# Recognition of a PqqD family protein by a nanobody

The target was a PqqD family protein from Bacillota, possibly a single domain of it.

Target sequence: MIKKKGTFVLRQLMEDFILIPCGKTAETVNQVLTLSETAAFIYERAESAKTAEQLVRLVSREYQVDEEDVREDVEEILETLKTAGILEETEEKA

Starting nanobody, numbered sequentially: QVQLVESGGGLVQPGRSLRLSCAASGYDFALNDMAWYRQAPGKQRELVASIGVLGRTDYADSVKGRFTISRDNGKNTVYLQMNSLKPEDTAVYYCNVPSGNYWGQGTQVTVSS

A model of the two together, with the target as the first chain:
């Protein structure tokens, strides 16, 4: 299950997207992240999709591409966001 | 600090190939689109190729079928494979991150007999 980690604000400045740490998160994360529009779309939907598989499906429908054509890229974006401390994957609890 | 460093340019004969590289740092490479532009003397800078975070590519009509853009997120590097080079491909080639509008210094490609 994919969950958002920490507190971030996503802002769009003209055509650019930036993710800004806030609150207690800003005490340990001291840089903003620049995202493409597609990476921002993925970030915004990752938690509600809950799994990488569902997220790949959402991306496939939004951008009108085959799931198999984007699966690796979506997974790599998720891994980058997890490594940056912005998302985490946890086991679902009953 | 975003840094983009192009390499791989040079002088080549028509019909030959070159591979340009752009080493990127100072931002999250896998989260951002990348592009190559070129500028010939006396002309405006033009888009050559772009590659998105989902691997989708786009090319200028003048280079379709001859140039291939690719990226290696593990090395933070974007490439431009240029095959069947023509004299009209002579230009300074620039690596670009569209988000935030960051540019490299450029690498010269000269195609001449």
């Amino acid at each position: 299950m994919i969950k958002k980690k920490g507190t971030f604000v996503l802002r769009q400045l003209m055509e650019d997207f930036i993710l800004i740490p806030c609150g207690k998160t800003a005490e340990t994360v001291n840089q903003v992240l620049t995202l493409s529009e597609t990476a921002a779309f993925i970030y915004e939907r990752a938690e509600s999709a809950k799994t990488a598989e569902q997220l790949v499906r959402l991306v496939s429908r939004e951008y009108q591409v085959d799931e198999e054509d984007v699966r690796e890229d979506v997974e790599e974006i998720l891994e980058t966001l997890k490594t940056a401390g912005i998302l985490e994957e946890t086991e679902e609890k009953a | 600090q975003v840094q983009l460093v192009e390499s791989g340019g040079g002088l080549v004969q028509p019909g030959r190939s070159l591979r340009l590289s752009c080493a990127a740092s100072g931002y999250d490479f896998a989260l951002n689109d990348m592009a190559w532009y070129r500028q010939a003397p006396g002309k405006q800078r033009e888009l050559v190729a772009s590659i998105g975070v989902l691997g989708r590519t786009d090319y200028a009509d003048s280079v379709k079928g001859r140039f291939t853009i690719s990226r290696d997120n593990g090395k933070n590097t974007v490439y431009l494979q240029m095959n069947s080079l023509k004299p009209e491909d002579t230009a300074v080639y620039y690596c670009n991150v569209p988000s935030g509008n960051y540019w490299g210094q450029g690498t010269q490609v000269t195609v001449s007999s």

All structures were predicted, and the binding outcomes were computed from their interfaces rather than measured.

## CDR3 and CDR1 against the target's strands

The substitution Gly100→Arg in CDR3 greatly reduced predicted binding. Gly100 had made a backbone hydrogen bond to the target's Asp16, and the variant had no reliable bound model. Although arginine could in principle pair with aspartate, this position may need glycine's small size or backbone freedom.

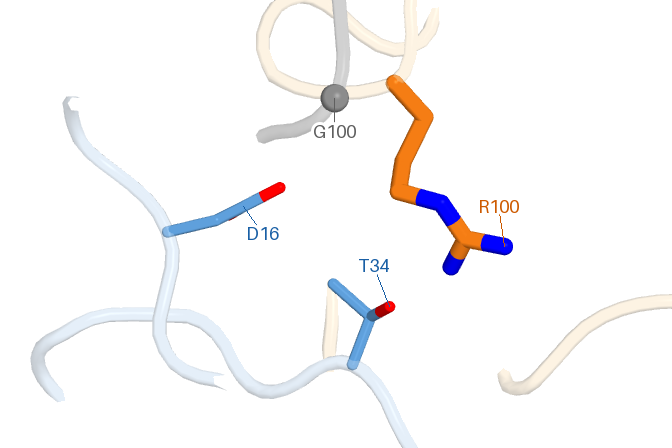
Gly100→Arg near the target's Asp16 and Thr34, with the old residue gray, the new one orange and target residues blue. The close-ups each come from a single predicted structure, whose polar contacts are dashed; some don't hold up in repeat predictions, and the text doesn't count them.

Together, Asp28→Tyr, Leu31→Glu and Asp33→Phe in CDR1 also reduced predicted binding sharply. Asp28 had rested on the target's Leu33, while the binder's Asp33 had only grazed the target. Leu31 had filled a largely hydrophobic pocket formed by the target's Leu35, Ala39, Ile77, Thr80 and Leu81, and hydrogen-bonded through its backbone to Ser36. No dependable pose remained. Burying a charge in that pocket was a likely cost, though the substitutions were not separated.

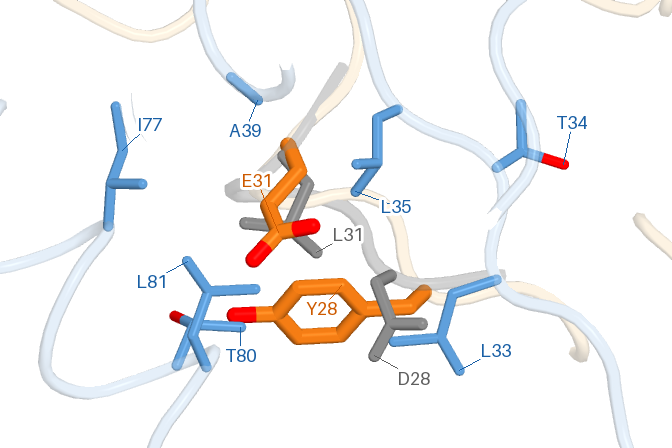
Leu31→Glu and Asp28→Tyr, laid onto the earlier pose, with the target's Leu33, Leu35, Ile77 and Leu81.

With Asn32→Arg, predicted binding was reduced. This CDR1 asparagine had lain against the target's Thr34 and Leu35 and hydrogen-bonded to the backbone of Thr34 and Ser36. The variant could not be placed with confidence, suggesting that a long side chain could not replace a short amide so near the target's main chain.

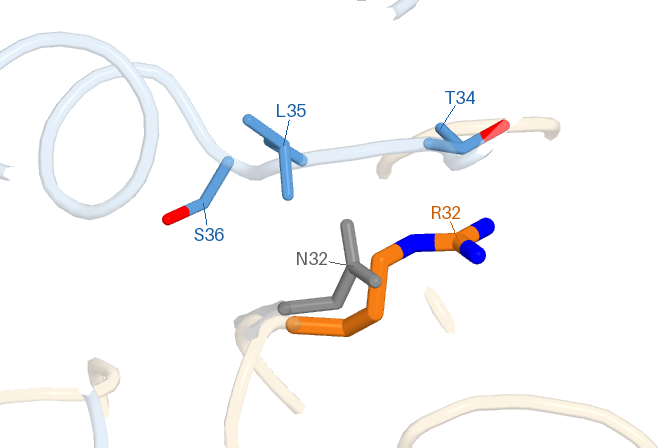
Asn32→Arg beside the target's Thr34, Leu35 and Ser36.

Pro98→Gly in CDR3 left predicted binding essentially unchanged. Both residues merely brushed the target's Asp16, and the backbone hydrogen bond to Asp16 passed from the binder's Gly100 to Ser99, apparently an even exchange. The starting sequence remained the working design.

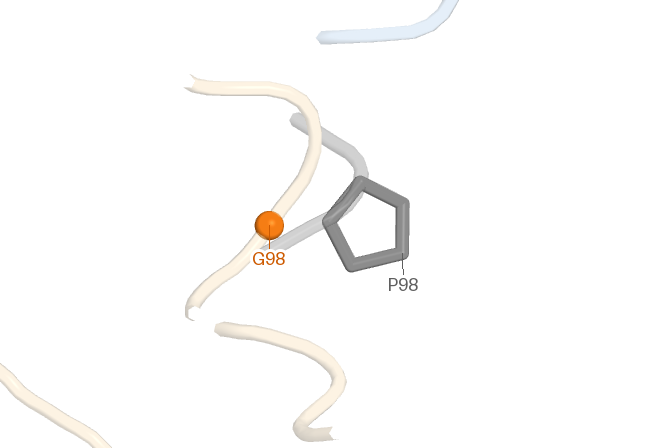
Pro98→Gly, with no target residue close enough to be drawn.

A large reduction in predicted binding followed Gly100→Asn. The model no longer gave a trustworthy pose in place of the one where Gly100 bonded to the target's Asp16. Since a modest, neutral side chain fared like arginine, the loss of glycine itself seemed to be the problem.

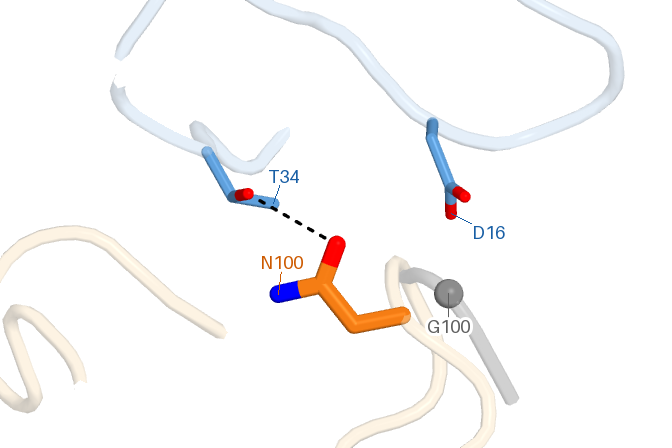
Gly100→Asn near the target's Asp16 and Thr34.

## The helical face and the adjoining strands

Combining Val53→Ala and Gly55→Leu in CDR2 with Gly100→Tyr greatly reduced predicted binding, and left the pose uncertain. Val53 had nestled against the target's helical residues Thr38 and Ile77, and Gly55 had lain just within reach of its Asp73. Alanine offered less hydrophobic surface, but the earlier results suggested that replacing Gly100 could have been enough.

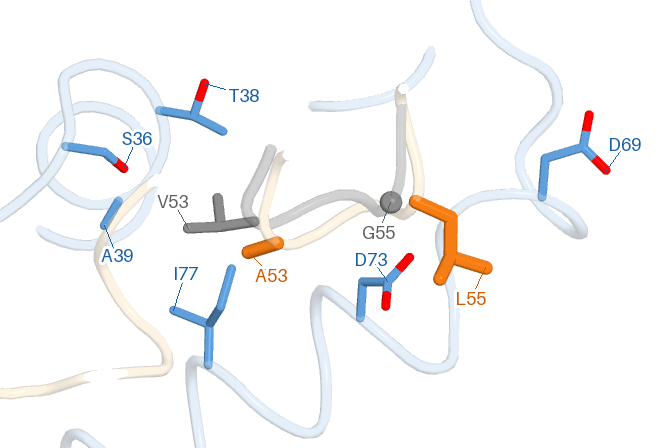
Val53→Ala and Gly55→Leu, laid onto the earlier pose, with the target's Thr38, Asp73 and Ile77.

Predicted binding was reduced by Asp28→Ile, Asn32→Gln and Asn101→Leu together. Asn101, in CDR3, had made no lasting contact, whereas Asp28 had met the target's Leu33 and Asn32 its backbone. Glutamine's extra methylene may have misplaced the hydrogen-bonding amide, but without a reliable pose or separate variants this remained conjecture.

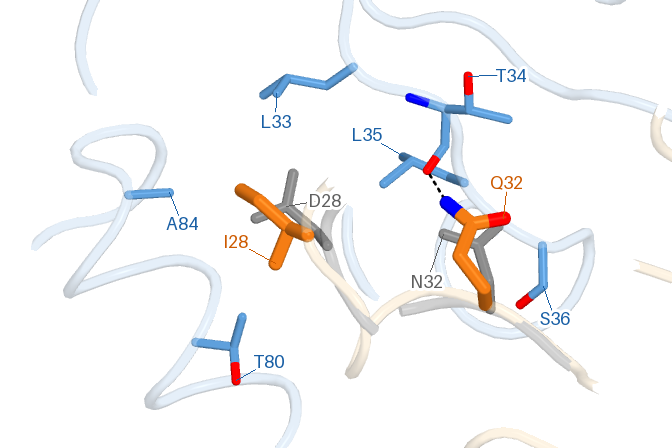
Asn32→Gln and Asp28→Ile with the target's Leu33, Thr34, Ser36 and Thr80.

Leu31→Phe alone reduced predicted binding severely, and no convincing complex was obtained. Leucine had fitted between the target's Leu35 and the helix bearing Ile77 and Leu81. Phenylalanine is also hydrophobic, so the pocket appeared to select for size and shape as well.

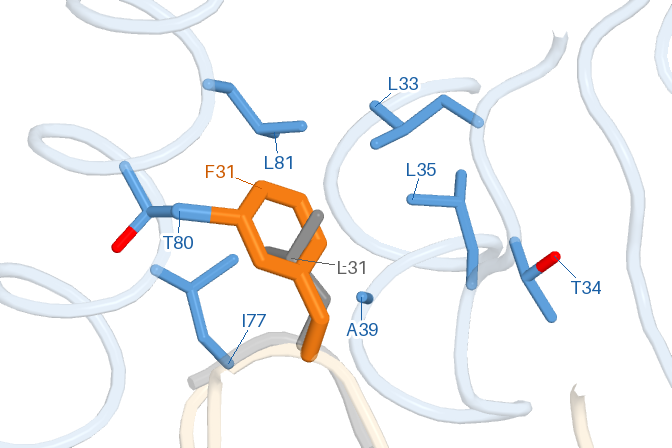
Leu31→Phe among the target's Leu35, Ala39, Ile77, Thr80 and Leu81.

For Ser99→Lys in CDR3, predicted binding was again much reduced. Serine had sat in light contact with the target's Asp16, Thr34, Leu35 and Ser36. The variant's placement was unresolved, but lysine was plausibly too long for this confined space, despite the nearby negative charge.

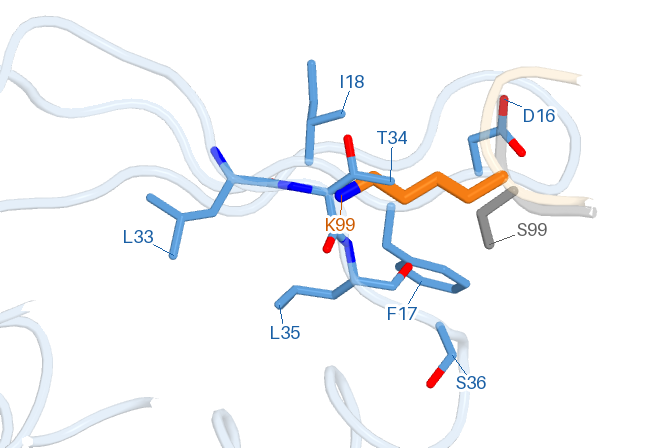
Ser99→Lys, laid onto the earlier pose, with the target's Asp16, Thr34, Leu35 and Ser36.

The combination of Asp28→Gly, Gly55→Arg and Asn101→Leu improved predicted binding. Where Gly55 had scarcely reached the target, arginine lay against its Asp73 and formed salt bridges with both Asp73 and Glu76. These acids sit about one helical turn apart, within the span of a single guanidinium group.

Gly28 gave up the contact with the target's Leu33 and only grazed Thr80, Leu101 made no persistent contact, and Tyr27 settled against the target's Gln31. Asn32 lost its contact with Leu35 and its bond to Ser36, and Gly100 lost its bond to Asp16. The salt bridges were the likeliest source of the gain, although no variant isolated them. All three substitutions entered the working design.

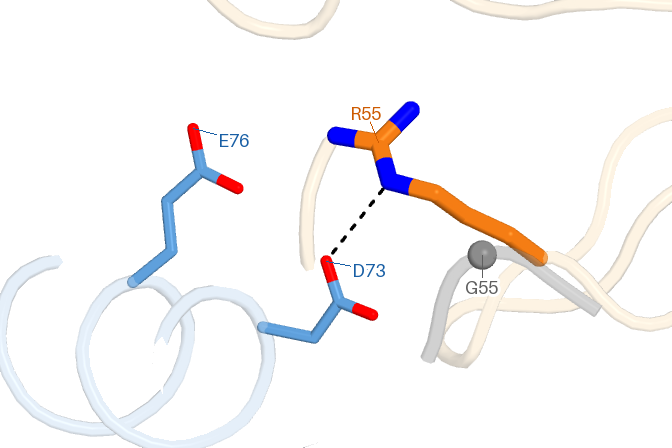
Gly55→Arg with the target's Asp73 and Glu76.

## Around the hydrophobic pocket

Asn32→Ser reduced predicted binding relative to this new working design. Asparagine had still rested on the target's Thr34 and hydrogen-bonded to its backbone, whereas serine made only glancing contact with Thr34 and Ser36. Taken with the arginine and glutamine variants, this suggested that the position needed asparagine's particular reach.

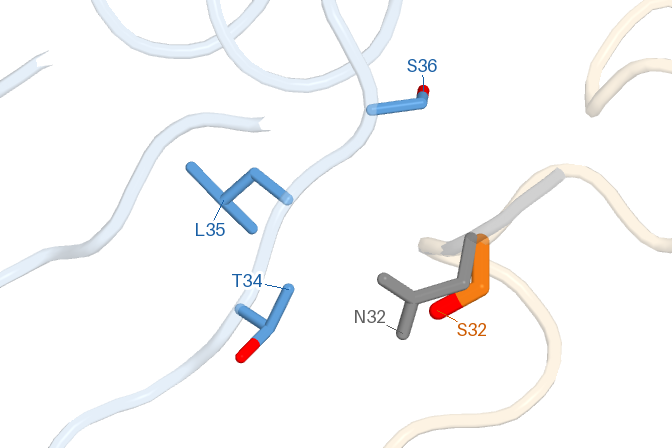
Asn32→Ser beside the target's Thr34, Leu35 and Ser36.

Leu31→Tyr, Val53→Asn and Ser99→Asn jointly caused a steep reduction in predicted binding, with no credible pose. In the working design, Leu31 also reached the target's Leu33, Val53 covered Thr38 and Ile77, and Ser99 hydrogen-bonded to Asp16 through both backbone and side chain. A ring in the pocket, a polar amide against Ile77 or crowding at Asp16 could each have contributed.

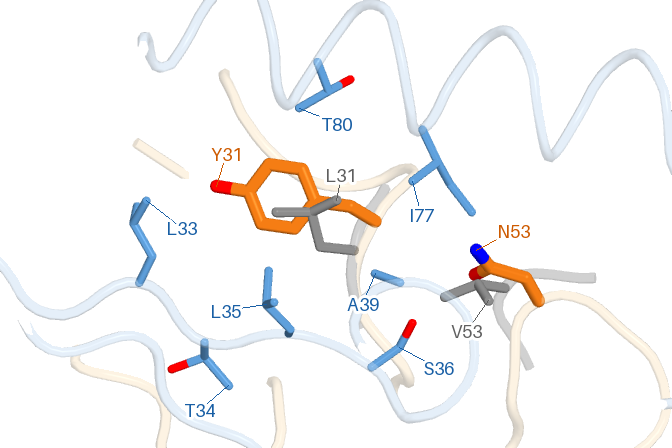
Leu31→Tyr and Val53→Asn with the target's Leu35, Ala39, Ile77 and Thr80.

When Leu31→Phe was combined with Arg55→Lys and Arg56→Phe in CDR2, predicted binding was greatly reduced and the pose was again indeterminate. Arg55 had bridged the target's Asp73 and Glu76, while Arg56 had skimmed Tyr63 and Val65. Because replacing the pocket leucine with phenylalanine had been so costly alone, the variant said little about either arginine.

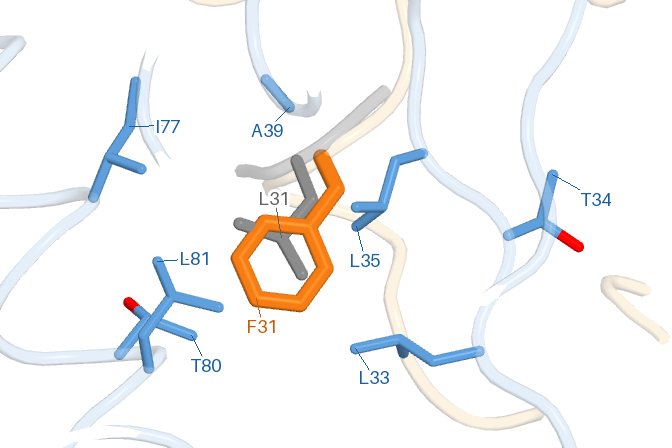
Leu31→Phe with the target's Leu33, Leu35, Ala39, Ile77 and Leu81.

## The CDR3 and CDR1 contacts

Pro98→Gly, now made in the working design carrying Gly28, Arg55 and Leu101, greatly improved predicted binding and was retained. Proline had made no stable contact, and glycine only brushed the target's Asp16. The gains lay elsewhere: Leu101 came to rest on the target's Asp16 and Thr34, and Asn32 added a hydrogen bond to Thr34. Removing proline's constraint probably let CDR3 bring Leu101 onto the target. That would explain why the same substitution had been neutral when position 101 held asparagine, although the two backgrounds differed at other positions too.

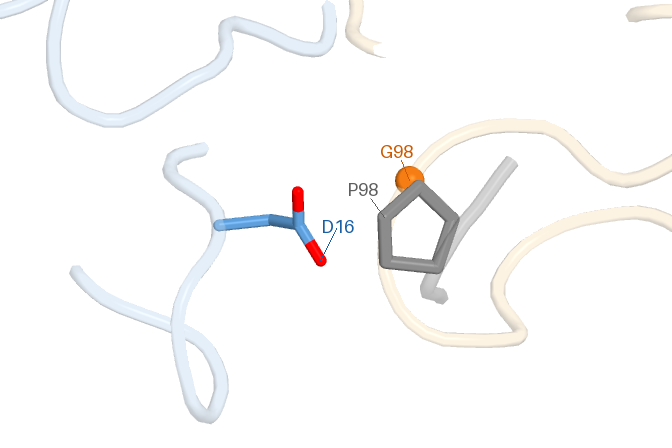
Pro98→Gly near the target's Asp16.

Predicted binding was improved further by Tyr27→Phe in CDR1, which joined the working design. Tyrosine had by then been in only marginal contact with the target's Gln31 and Leu33, and phenylalanine had no consistent contact at all. The contacts did not explain the gain.

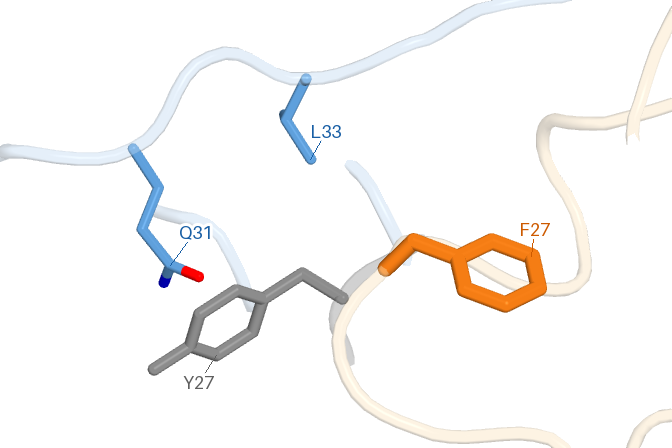
Tyr27→Phe near the target's Gln31 and Leu33.

In this background, Leu31→Phe greatly reduced predicted binding. This time a bound model was available. Phenylalanine kept the backbone hydrogen bonds to the target's Ser36 and the contacts with Thr80 and Leu81, and gained Leu35, but lost Leu33, Ala39 and Ile77. Asn32 also lost a hydrogen bond to Thr34, and Leu54 in CDR2 withdrew from the target's Val59 and Tyr63. The ring apparently could not seat as leucine had, and disturbed the neighboring loop as well.

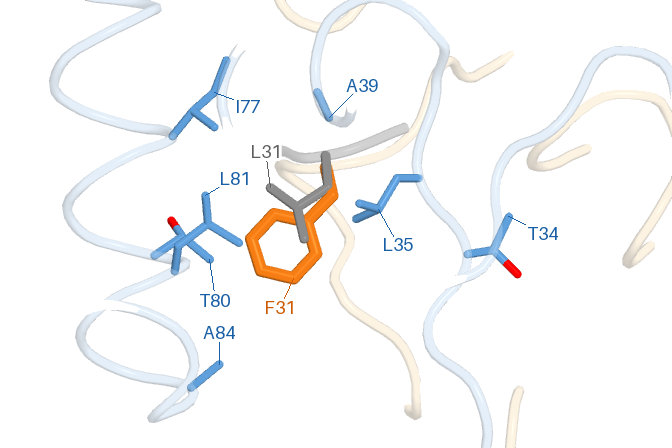
Leu31→Phe among the target's Leu35, Ala39, Ile77, Thr80 and Leu81.

## The interface as a whole

The best design carried Tyr27→Phe, Asp28→Gly, Gly55→Arg, Pro98→Gly and Asn101→Leu. Its interface was modelled with confidence, and its predicted binding was greatly improved over the start.

Final nanobody: QVQLVESGGGLVQPGRSLRLSCAASGFGFALNDMAWYRQAPGKQRELVASIGVLRRTDYADSVKGRFTISRDNGKNTVYLQMNSLKPEDTAVYYCNVGSGLYWGQGTQVTVSS

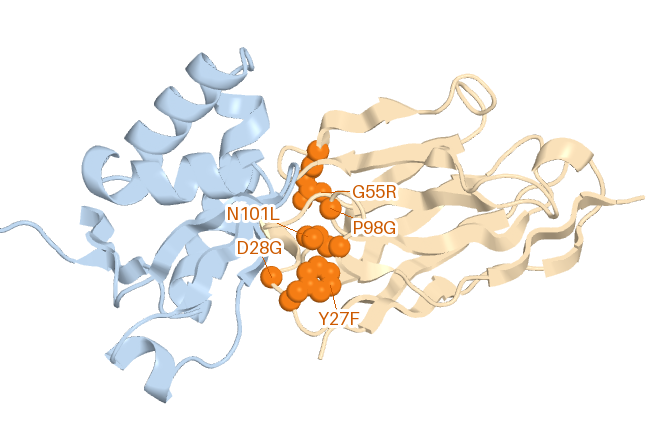
The whole final complex, with the target pale blue, the binder pale orange and the side chains that differ from the start as orange spheres.

The predictions favored leucine at binder position 31, enclosed by the target's Leu33, Ala39, Ile77, Thr80 and Leu81 and fastened by backbone bonds to Ser36. Beside it, they favored asparagine at 32 for hydrogen bonding to Thr34.

On the helical face, the preferred model placed the aliphatic Val53 and Leu54 over the target's Thr38, Val59, Tyr63, Val70 and Ile77, and the positive Arg55 across Asp73 and Glu76. The binder's Arg56 bonded to the backbone of Tyr63, and its framework Asn73 to Glu76. None of these binder positions was varied alone.

In CDR3, the predictions favored a small serine at 99, bonding to the target's Glu15 and Asp16, with flexible glycines at 98 and 100 and a leucine at 101 lying on Asp16 and Thr34. Phenylalanine was preferred to tyrosine at 27, for no evident reason. The changes to avoid, on these predictions, were an aromatic ring or probably a charge at 31, a longer or shorter side chain at 32, a bulkier one at 99, and replacement of Gly100.